The surface this binder covers is part greasy, part charged. One patch lies on target helices, where an aromatic ring sits among polar neighbors. Beside it, a strand and the loop that follows carry acidic, basic and aromatic side chains close together. The target is UPF0102 protein A2365_01075, from the Parcubacteria group, and the binder is a nanobody, a single antibody domain that reaches out with three loops (CDR1, CDR2 and CDR3) and some of its framework. All structures and binding outcomes here are computed from predicted interfaces; nobody has measured them.

Target sequence: MDGKKKKNNKKLGKIGEEMAEDFLKKKGYDVVDRNFRTKWGEIDLVCRKKDVIIFVEVKTRIGEKFGLPEDAFNKDKMFRLRRNADAYMAFNAKQFSSYKIEGVCIVMDERELDRARRIDHYEDLN

Starting nanobody: DVQLQESGGGLVQAGGSLRLSCAASGSLSSFYNVGWWRQAPGKEREFVARINDKGGTFLADSVKGRFTISIDSAENTLALQMNRLKPEDTAVYYCFAFGDVTYWGQGTQVTVSS

This is the structural model for those sequences.
Amino acid sequence: MDGKKKKNNKKLGKIGEEMAEDFLKKKGYDVVDRNFRTKWGEIDLVCRKKDVIIFVEVKTRIGEKFGLPEDAFNKDKMFRLRRNADAYMAFNAKQFSSYKIEGVCIVMDERELDRARRIDHYEDLN
Amino acid sequence: DVQLQESGGGLVQAGGSLRLSCAASGSLSSFYNVGWWRQAPGKEREFVARINDKGGTFLADSVKGRFTISIDSAENTLALQMNRLKPEDTAVYYCFAFGDVTYWGQGTQVTVSS
């Protein structure tokens, strides 16, 4: 039971990341890295728009949910995202003056779990 | 200290292939990410390919389907197989290892003639 549930969540998460990448590309984002590992975890997507580096956290869920709930981007998650961003900036982003942290929530269709019902984009999580 | 040494660069005709190698003096498996970046004259450094410590690989869209990244743990080498090369692939290619300390190679020139 738990093994199948975790396996399905991993597949859903990967589908959501692909959808988020496509969504961001359509909004003019350059996806320049993904799944970058640090000691604090993983950066889902690293994007660029003009001279700004944008680190994107992707969340995938089934069914409708409104806004940016605290359980999606809580304090602990944001702390790790900032630590990941700082590590990436030190690694290979000295030429950039600034970065942003953004979120993308993929709301999957309850009947077709490979189809998004809605994509929510949160452009200011710093 | 870990030292990274690239080899395998050179001049090749468009449509050809090259295999870059990066020999490391320390264990590549101890890093969170290992991979390749490149820089063409007058251009910004560009991500090419990476393997993370969970075995996941990521390649830039511009090289997907043409380049393959691999690591040989027994030989402690990182490789980039580059097929169907285009003039746009002309650049200095840098090996990197990212961990608590980040190491870069000195780079190897790849030139693709039309």

Residues are numbered sequentially along each chain as shown, not by an antibody scheme. On the target, Phe91 and Asn92 belong to the helical patch, Val32 to Arg34 to the strand, and Asn35 to Lys39 to the loop. Each step below tries one swap on the incumbent, the best design so far. A swap is carried forward only if it is predicted to bind better.

**Step 1: Arg50Ile**

Does the Arg50Ile variant, changed in CDR2, outperform the incumbent at binding? No, it is predicted to underperform by a wide margin, so Arg50 stays. In the incumbent, binder Arg50 forms a salt bridge with target Asp33, hydrogen-bonds to the backbone of target Arg34 and Asn35, and packs against target Phe36. With Ile50 the model finds no reliable placement for the complex. A likely reason is that isoleucine has no charge to offer Asp33.

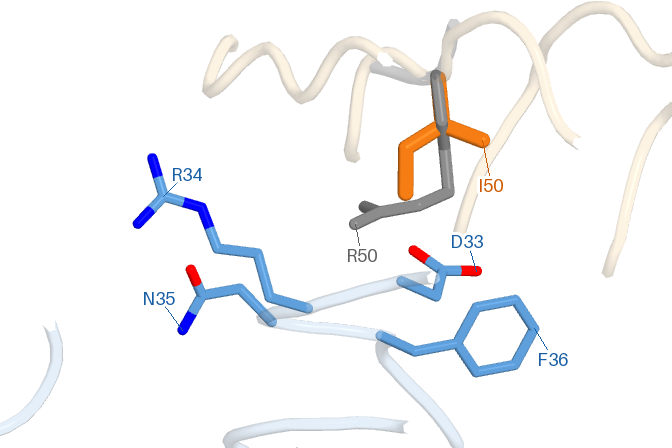
Arg50Ile, with the old side chain in gray, the new one in orange and target residues Asp33, Arg34, Asn35 and Phe36 in blue, the variant laid onto the earlier design's pose. The close-ups each come from a single predicted structure, whose polar contacts are dashed; only those that persist from model to model count as bonds in the text.

**Step 2: Thr102Lys**

Give me a call on Thr102Lys in CDR3: keep, cut, or indifferent? Cut; binding is predicted to worsen greatly, and Thr102 remains. This small binder residue rests against target Phe91. Once lysine replaces it, no trustworthy pose emerges, so there are no new contacts to compare. Perhaps a long, charged side chain suits a spot beside an aromatic ring less well than a small one.

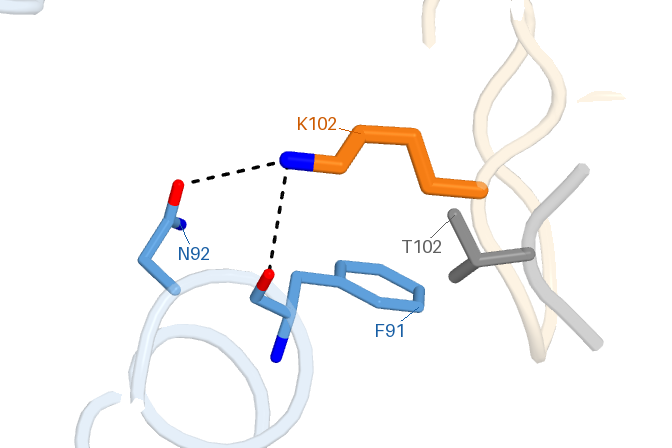
Thr102Lys beside target residues Phe91 and Asn92.

**Step 3: Phe98Tyr**

Is Phe98Tyr, also in CDR3, likely to strengthen binding? No, it is probably neutral by prediction, so the incumbent keeps Phe98. That phenylalanine packs against target Phe36, Thr38 and Phe91. Tyr98 still touches both phenylalanines but loses Thr38. The shared aromatic ring may be why so little changes.

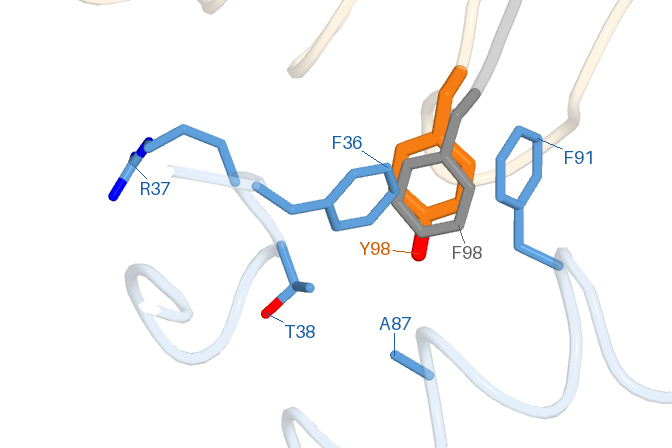
Phe98Tyr with target residues Phe36, Arg37, Thr38, Ala87 and Phe91.

**Step 4: Lys54Asp**

Is Lys54Asp, in CDR2, harmful or helpful? Neither, apparently; predicted binding is about level, and the incumbent is unchanged. Lys54 lies against target Arg37, positive beside positive. Asp54 reverses the charge and gains a salt bridge with Arg37, while binder Trp37 picks up contact with target Phe91. On paper that looks like a gain. One possible reason it isn't is that binder Asp53 already pairs with the same arginine.

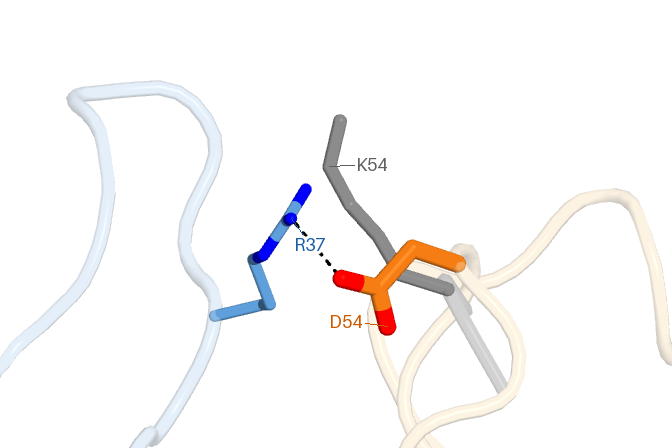
Lys54Asp next to target residue Arg37.

**Step 5: Phe98Arg**

What happens to binding if we go with Phe98Arg? It gets much weaker, according to the prediction, and Phe98 stays. The position is the one from step 3, where the ring meets target Phe36, Thr38 and Phe91. With arginine there, the modelled complex no longer settles into a dependable arrangement. A positive charge is probably a poor replacement for a greasy ring between two target phenylalanines.

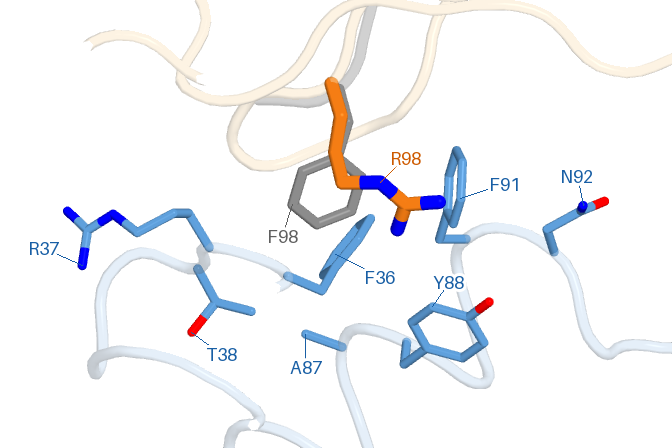
Phe98Arg with target residues Phe36, Arg37, Thr38, Ala87, Tyr88, Phe91 and Asn92, the variant laid onto the earlier design's pose.

**Step 6: Arg50Phe**

What's the binding outcome of Arg50Phe? A large reduction, by prediction, so the incumbent holds. Position 50 is where the binder's arginine pairs with target Asp33 and reaches the backbone of Arg34 and Asn35. Phenylalanine could in principle suit nearby target Phe36, yet the model reaches no firm pose. As with isoleucine in step 1, the missing positive charge is the likeliest explanation.

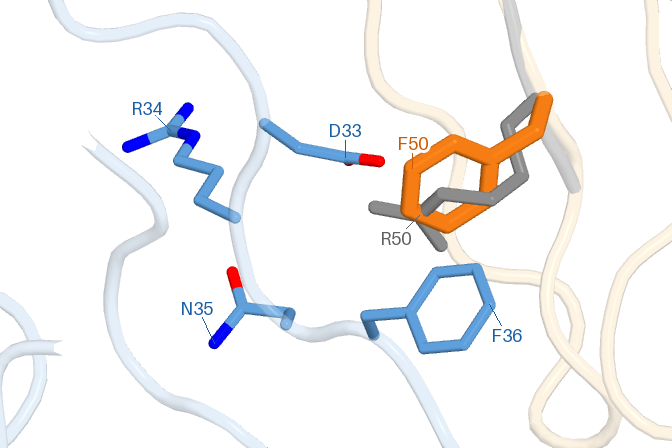
Arg50Phe with target residues Asp33, Arg34, Asn35 and Phe36, the variant laid onto the earlier design's pose.

**Step 7: Phe98Leu**

Does the Phe98Leu variant outperform the incumbent at binding? No, it is expected to underperform, plainly though not drastically, and Phe98 stays. Leu98 still packs against target Phe36 and Phe91 but drops Thr38. Tyrosine in step 3 had the same remaining contacts and came out level. Leucine is greasy but not aromatic, so the loss of the ring may be what costs here.

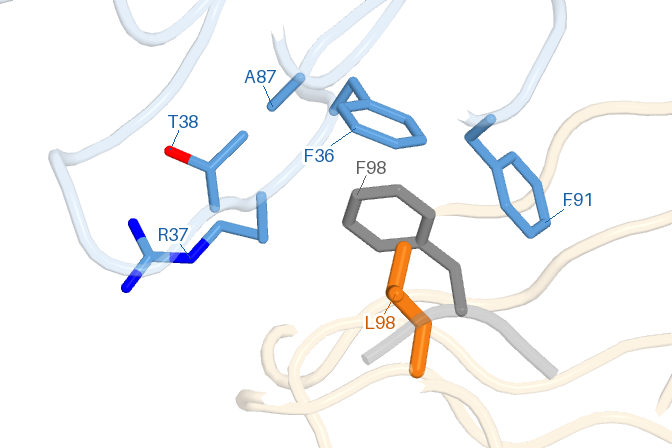
Phe98Leu with target residues Phe36, Arg37, Thr38, Ala87 and Phe91.

**Step 8: Gly56Ile**

Give me a call on Gly56Ile in CDR2: keep, cut, or indifferent? Keep; binding is predicted to improve, and the design with Ile56 becomes the incumbent. Gly56 has no side chain and makes no steady contact with the target. Ile56 packs against target Asn35. The plain inference is that a larger side chain puts an idle position to use.

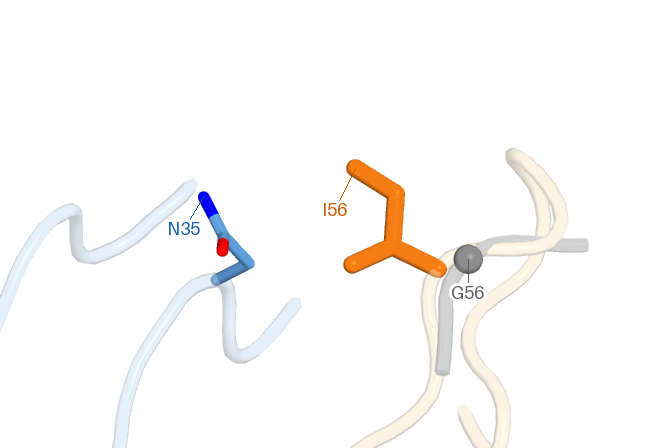
Gly56Ile beside target residue Asn35.

**Step 9: Arg50Lys**

Is Arg50Lys likely to strengthen binding? Yes, likely, says the prediction, and Lys50 joins Ile56 in the new incumbent. Lys50 keeps the salt bridge with target Asp33, the hydrogen bonds to the backbone of Arg34 and Asn35, and the packing on Phe36. It also packs on Asp33. Elsewhere, binder Glu44 gains a salt bridge with target Arg48, and binder Arg45 a hydrogen bond to target Asn92. The retained positive charge fits the pattern at this position, but the contacts don't settle why lysine should beat arginine.

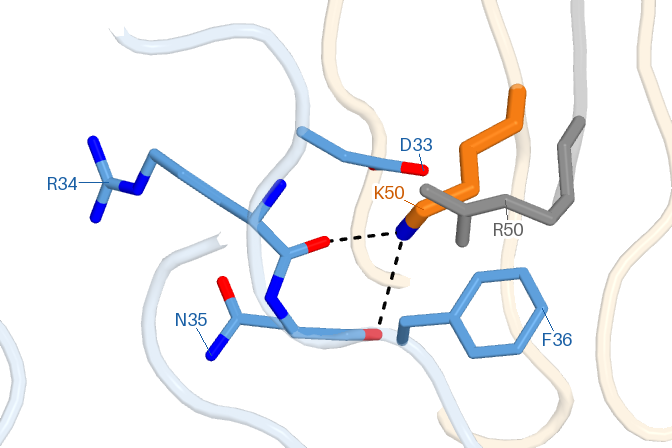
Arg50Lys with target residues Asp33, Arg34, Asn35 and Phe36.

**Step 10: Asn33Met**

Is Asn33Met, in CDR1, harmful or helpful? Harmful, apparently, and severely so in the prediction; Asn33 stays. This binder asparagine packs on target Phe36 and Arg37, and its side chain hydrogen-bonds to the backbone of Arg37. With methionine, the predicted complex loses any convincing pose. Methionine's side chain cannot supply that kind of hydrogen bond, which is a probable reason for the drop.

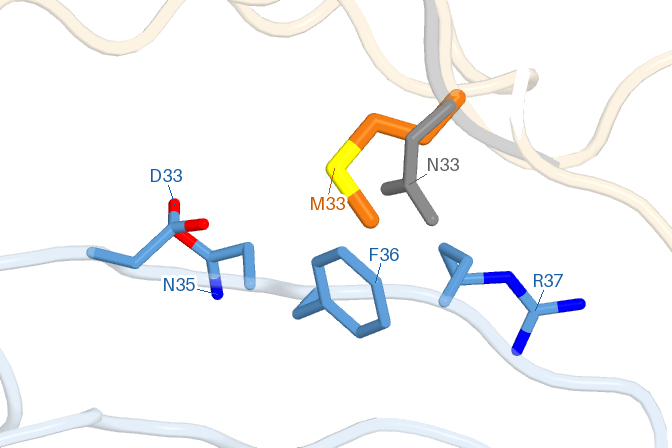
Asn33Met with target residues Asp33, Asn35, Phe36 and Arg37, the variant laid onto the earlier design's pose.

**Step 11: Tyr32Phe**

What happens to binding if we go with Tyr32Phe, also in CDR1? Nothing really; it is predicted to stay roughly unchanged, and the incumbent keeps Tyr32. Both side chains pack on target Arg37, Thr38 and Lys39. The one listed loss lies elsewhere: the hydrogen bond from binder Arg45 to target Asn92. The ring seems to do most of the work here, with the hydroxyl adding little.

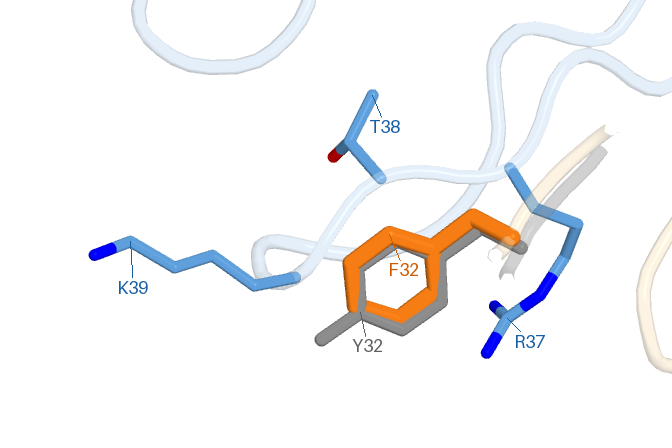
Tyr32Phe with target residues Arg37, Thr38 and Lys39.

**Step 12: Lys50Asn**

What's the binding outcome of Lys50Asn? A reduction, plain in size and again only predicted, so Lys50 stays. The incumbent's lysine pairs with target Asp33. Asn50 is left with only faint contact with Asp33, Arg34, Asn35 and Phe36, and the salt bridge is gone. Asparagine is polar but shorter and uncharged, which suggests that polarity alone is not enough at this position.

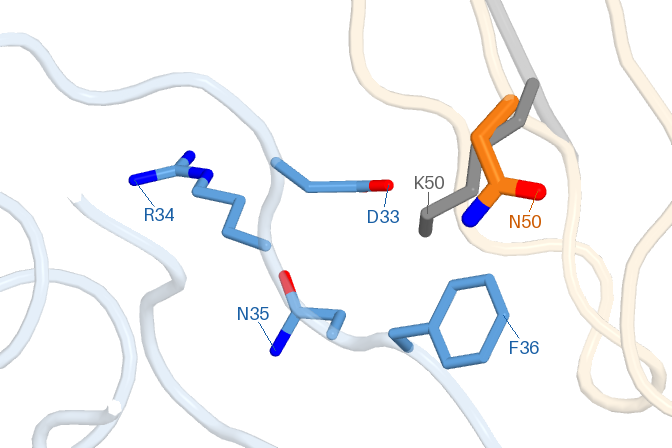
Lys50Asn with target residues Asp33, Arg34, Asn35 and Phe36.

**Step 13: Phe96Val**

Does the Phe96Val variant, changed in CDR3, outperform the incumbent at binding? No, it is predicted to underperform, and Phe96 is kept. Both side chains pack on target Phe91. Binder Trp37 even gains contact with that residue, while Arg45 loses its hydrogen bond to Asn92. Valine is smaller and has no ring, so it probably makes a thinner contact with Phe91.

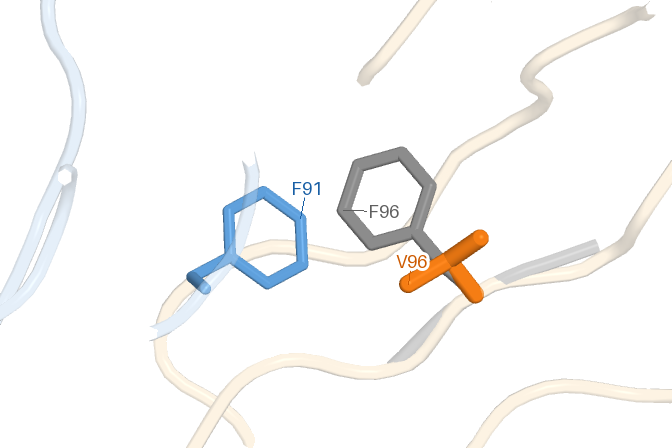
Phe96Val beside target residue Phe91.

**Step 14: Phe58Tyr**

Give me a call on Phe58Tyr in CDR2: keep, cut, or indifferent? Keep; predicted binding improves, and Tyr58 enters the incumbent alongside Ile56 and Lys50. Phe58 packs on the target strand at Val32, Asp33 and Arg34. Tyr58 stays against Asp33 and Arg34, leaves Val32, and both packs on and hydrogen-bonds to target Glu21. Binder Phe47 now covers Val32. The added hydroxyl, which gives the ring a polar group near Glu21, plausibly accounts for the gain.

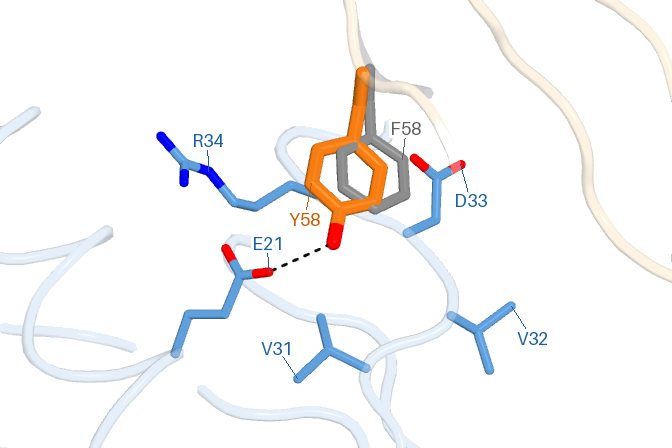
Phe58Tyr with target residues Glu21, Val31, Val32, Asp33 and Arg34.

**Step 15: Asn33Val**

Is Asn33Val likely to strengthen binding? No, it probably weakens it, and the predicted loss is large; Asn33 stays. The same hydrogen bond to the backbone of target Arg37 is at stake as in step 10. Valine can't make it through its side chain either, and again no credible pose results. Two greasy replacements, one long and one short, fare equally badly, which points toward a need for polarity.

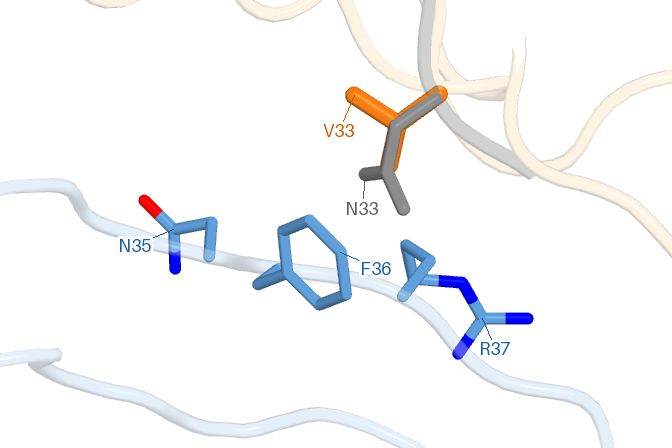
Asn33Val with target residues Asn35, Phe36 and Arg37, the variant laid onto the earlier design's pose.

**Step 16: Phe98Trp**

Is Phe98Trp harmful or helpful? Harmful, apparently, with a large predicted loss, so Phe98 remains. In the current incumbent this phenylalanine packs on target Ala87 as well as Phe36, Thr38 and Phe91. Trp98 keeps all four contacts, though binder Tyr58 loses its packing on target Glu21. The contacts don't explain so steep a fall; tryptophan's extra bulk is one possible cause.

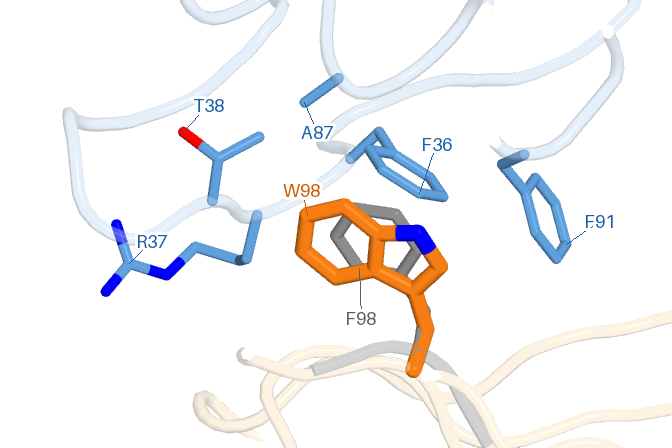
Phe98Trp with target residues Phe36, Arg37, Thr38, Ala87 and Phe91.

**Step 17: Phe98Tyr**

What happens to binding if we go with Phe98Tyr now, on a changed background? Binding gets weaker in the prediction, and Phe98 is retained. The same swap was neutral in step 3. Here Tyr98 loses target Ala87, while binder Lys50 stops packing on Asp33 and Phe36, and Phe47 leaves Val32. Binder Asp61 gains a salt bridge with target Arg34, without making up the difference. It seems that the improved design has more to lose from a disturbance at this position.

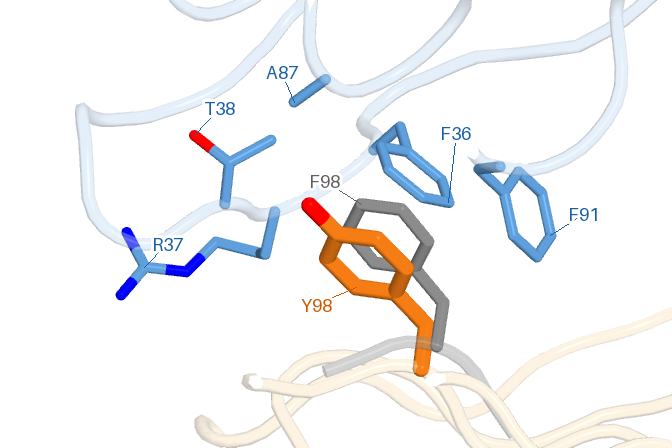
Phe98Tyr, tried on the later design, with target residues Phe36, Arg37, Thr38, Ala87 and Phe91.

**Where the design ends up**

The overall best is the design from step 14, which differs from the start by Gly56Ile, Arg50Lys and Phe58Tyr. It is predicted to bind far better than the starting nanobody.

Final nanobody: DVQLQESGGGLVQAGGSLRLSCAASGSLSSFYNVGWWRQAPGKEREFVAKINDKGITYLADSVKGRFTISIDSAENTLALQMNRLKPEDTAVYYCFAFGDVTYWGQGTQVTVSS

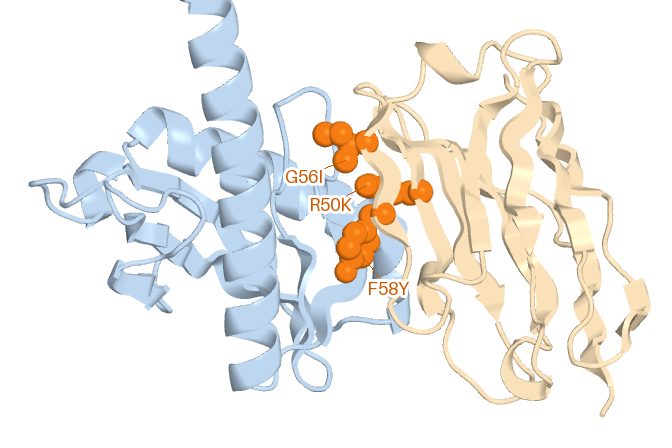
The whole final complex, with the target in pale blue, the binder in pale orange and the side chains that differ from the start as orange spheres.

**What this target wants from a binder**

What should a reader carry away? The predictions favor a positive charge at binder position 50, facing target Asp33. Lysine does better than arginine, asparagine falls short of lysine, and isoleucine and phenylalanine fail badly. Position 33 favors asparagine, which can hydrogen-bond to the backbone of target Arg37; methionine and valine are both strongly disfavored.

Against the greasy patch around target Phe91, the predictions favor phenylalanine at positions 96 and 98. Position 98 is the fussier: leucine, arginine and tryptophan all lose, and tyrosine is tolerated only in the starting background. At position 102, the one swap tried suggests avoiding lysine.

Around the edge there is room to gain. Tyrosine at position 58 reaches target Glu21, and isoleucine at 56 covers Asn35. Position 32 accepts tyrosine or phenylalanine, and position 54 accepts lysine or aspartate, so neither looks decisive. Binder Asp53 and Asn52 also contact the target loop, but no swap tests them, so their importance remains a guess.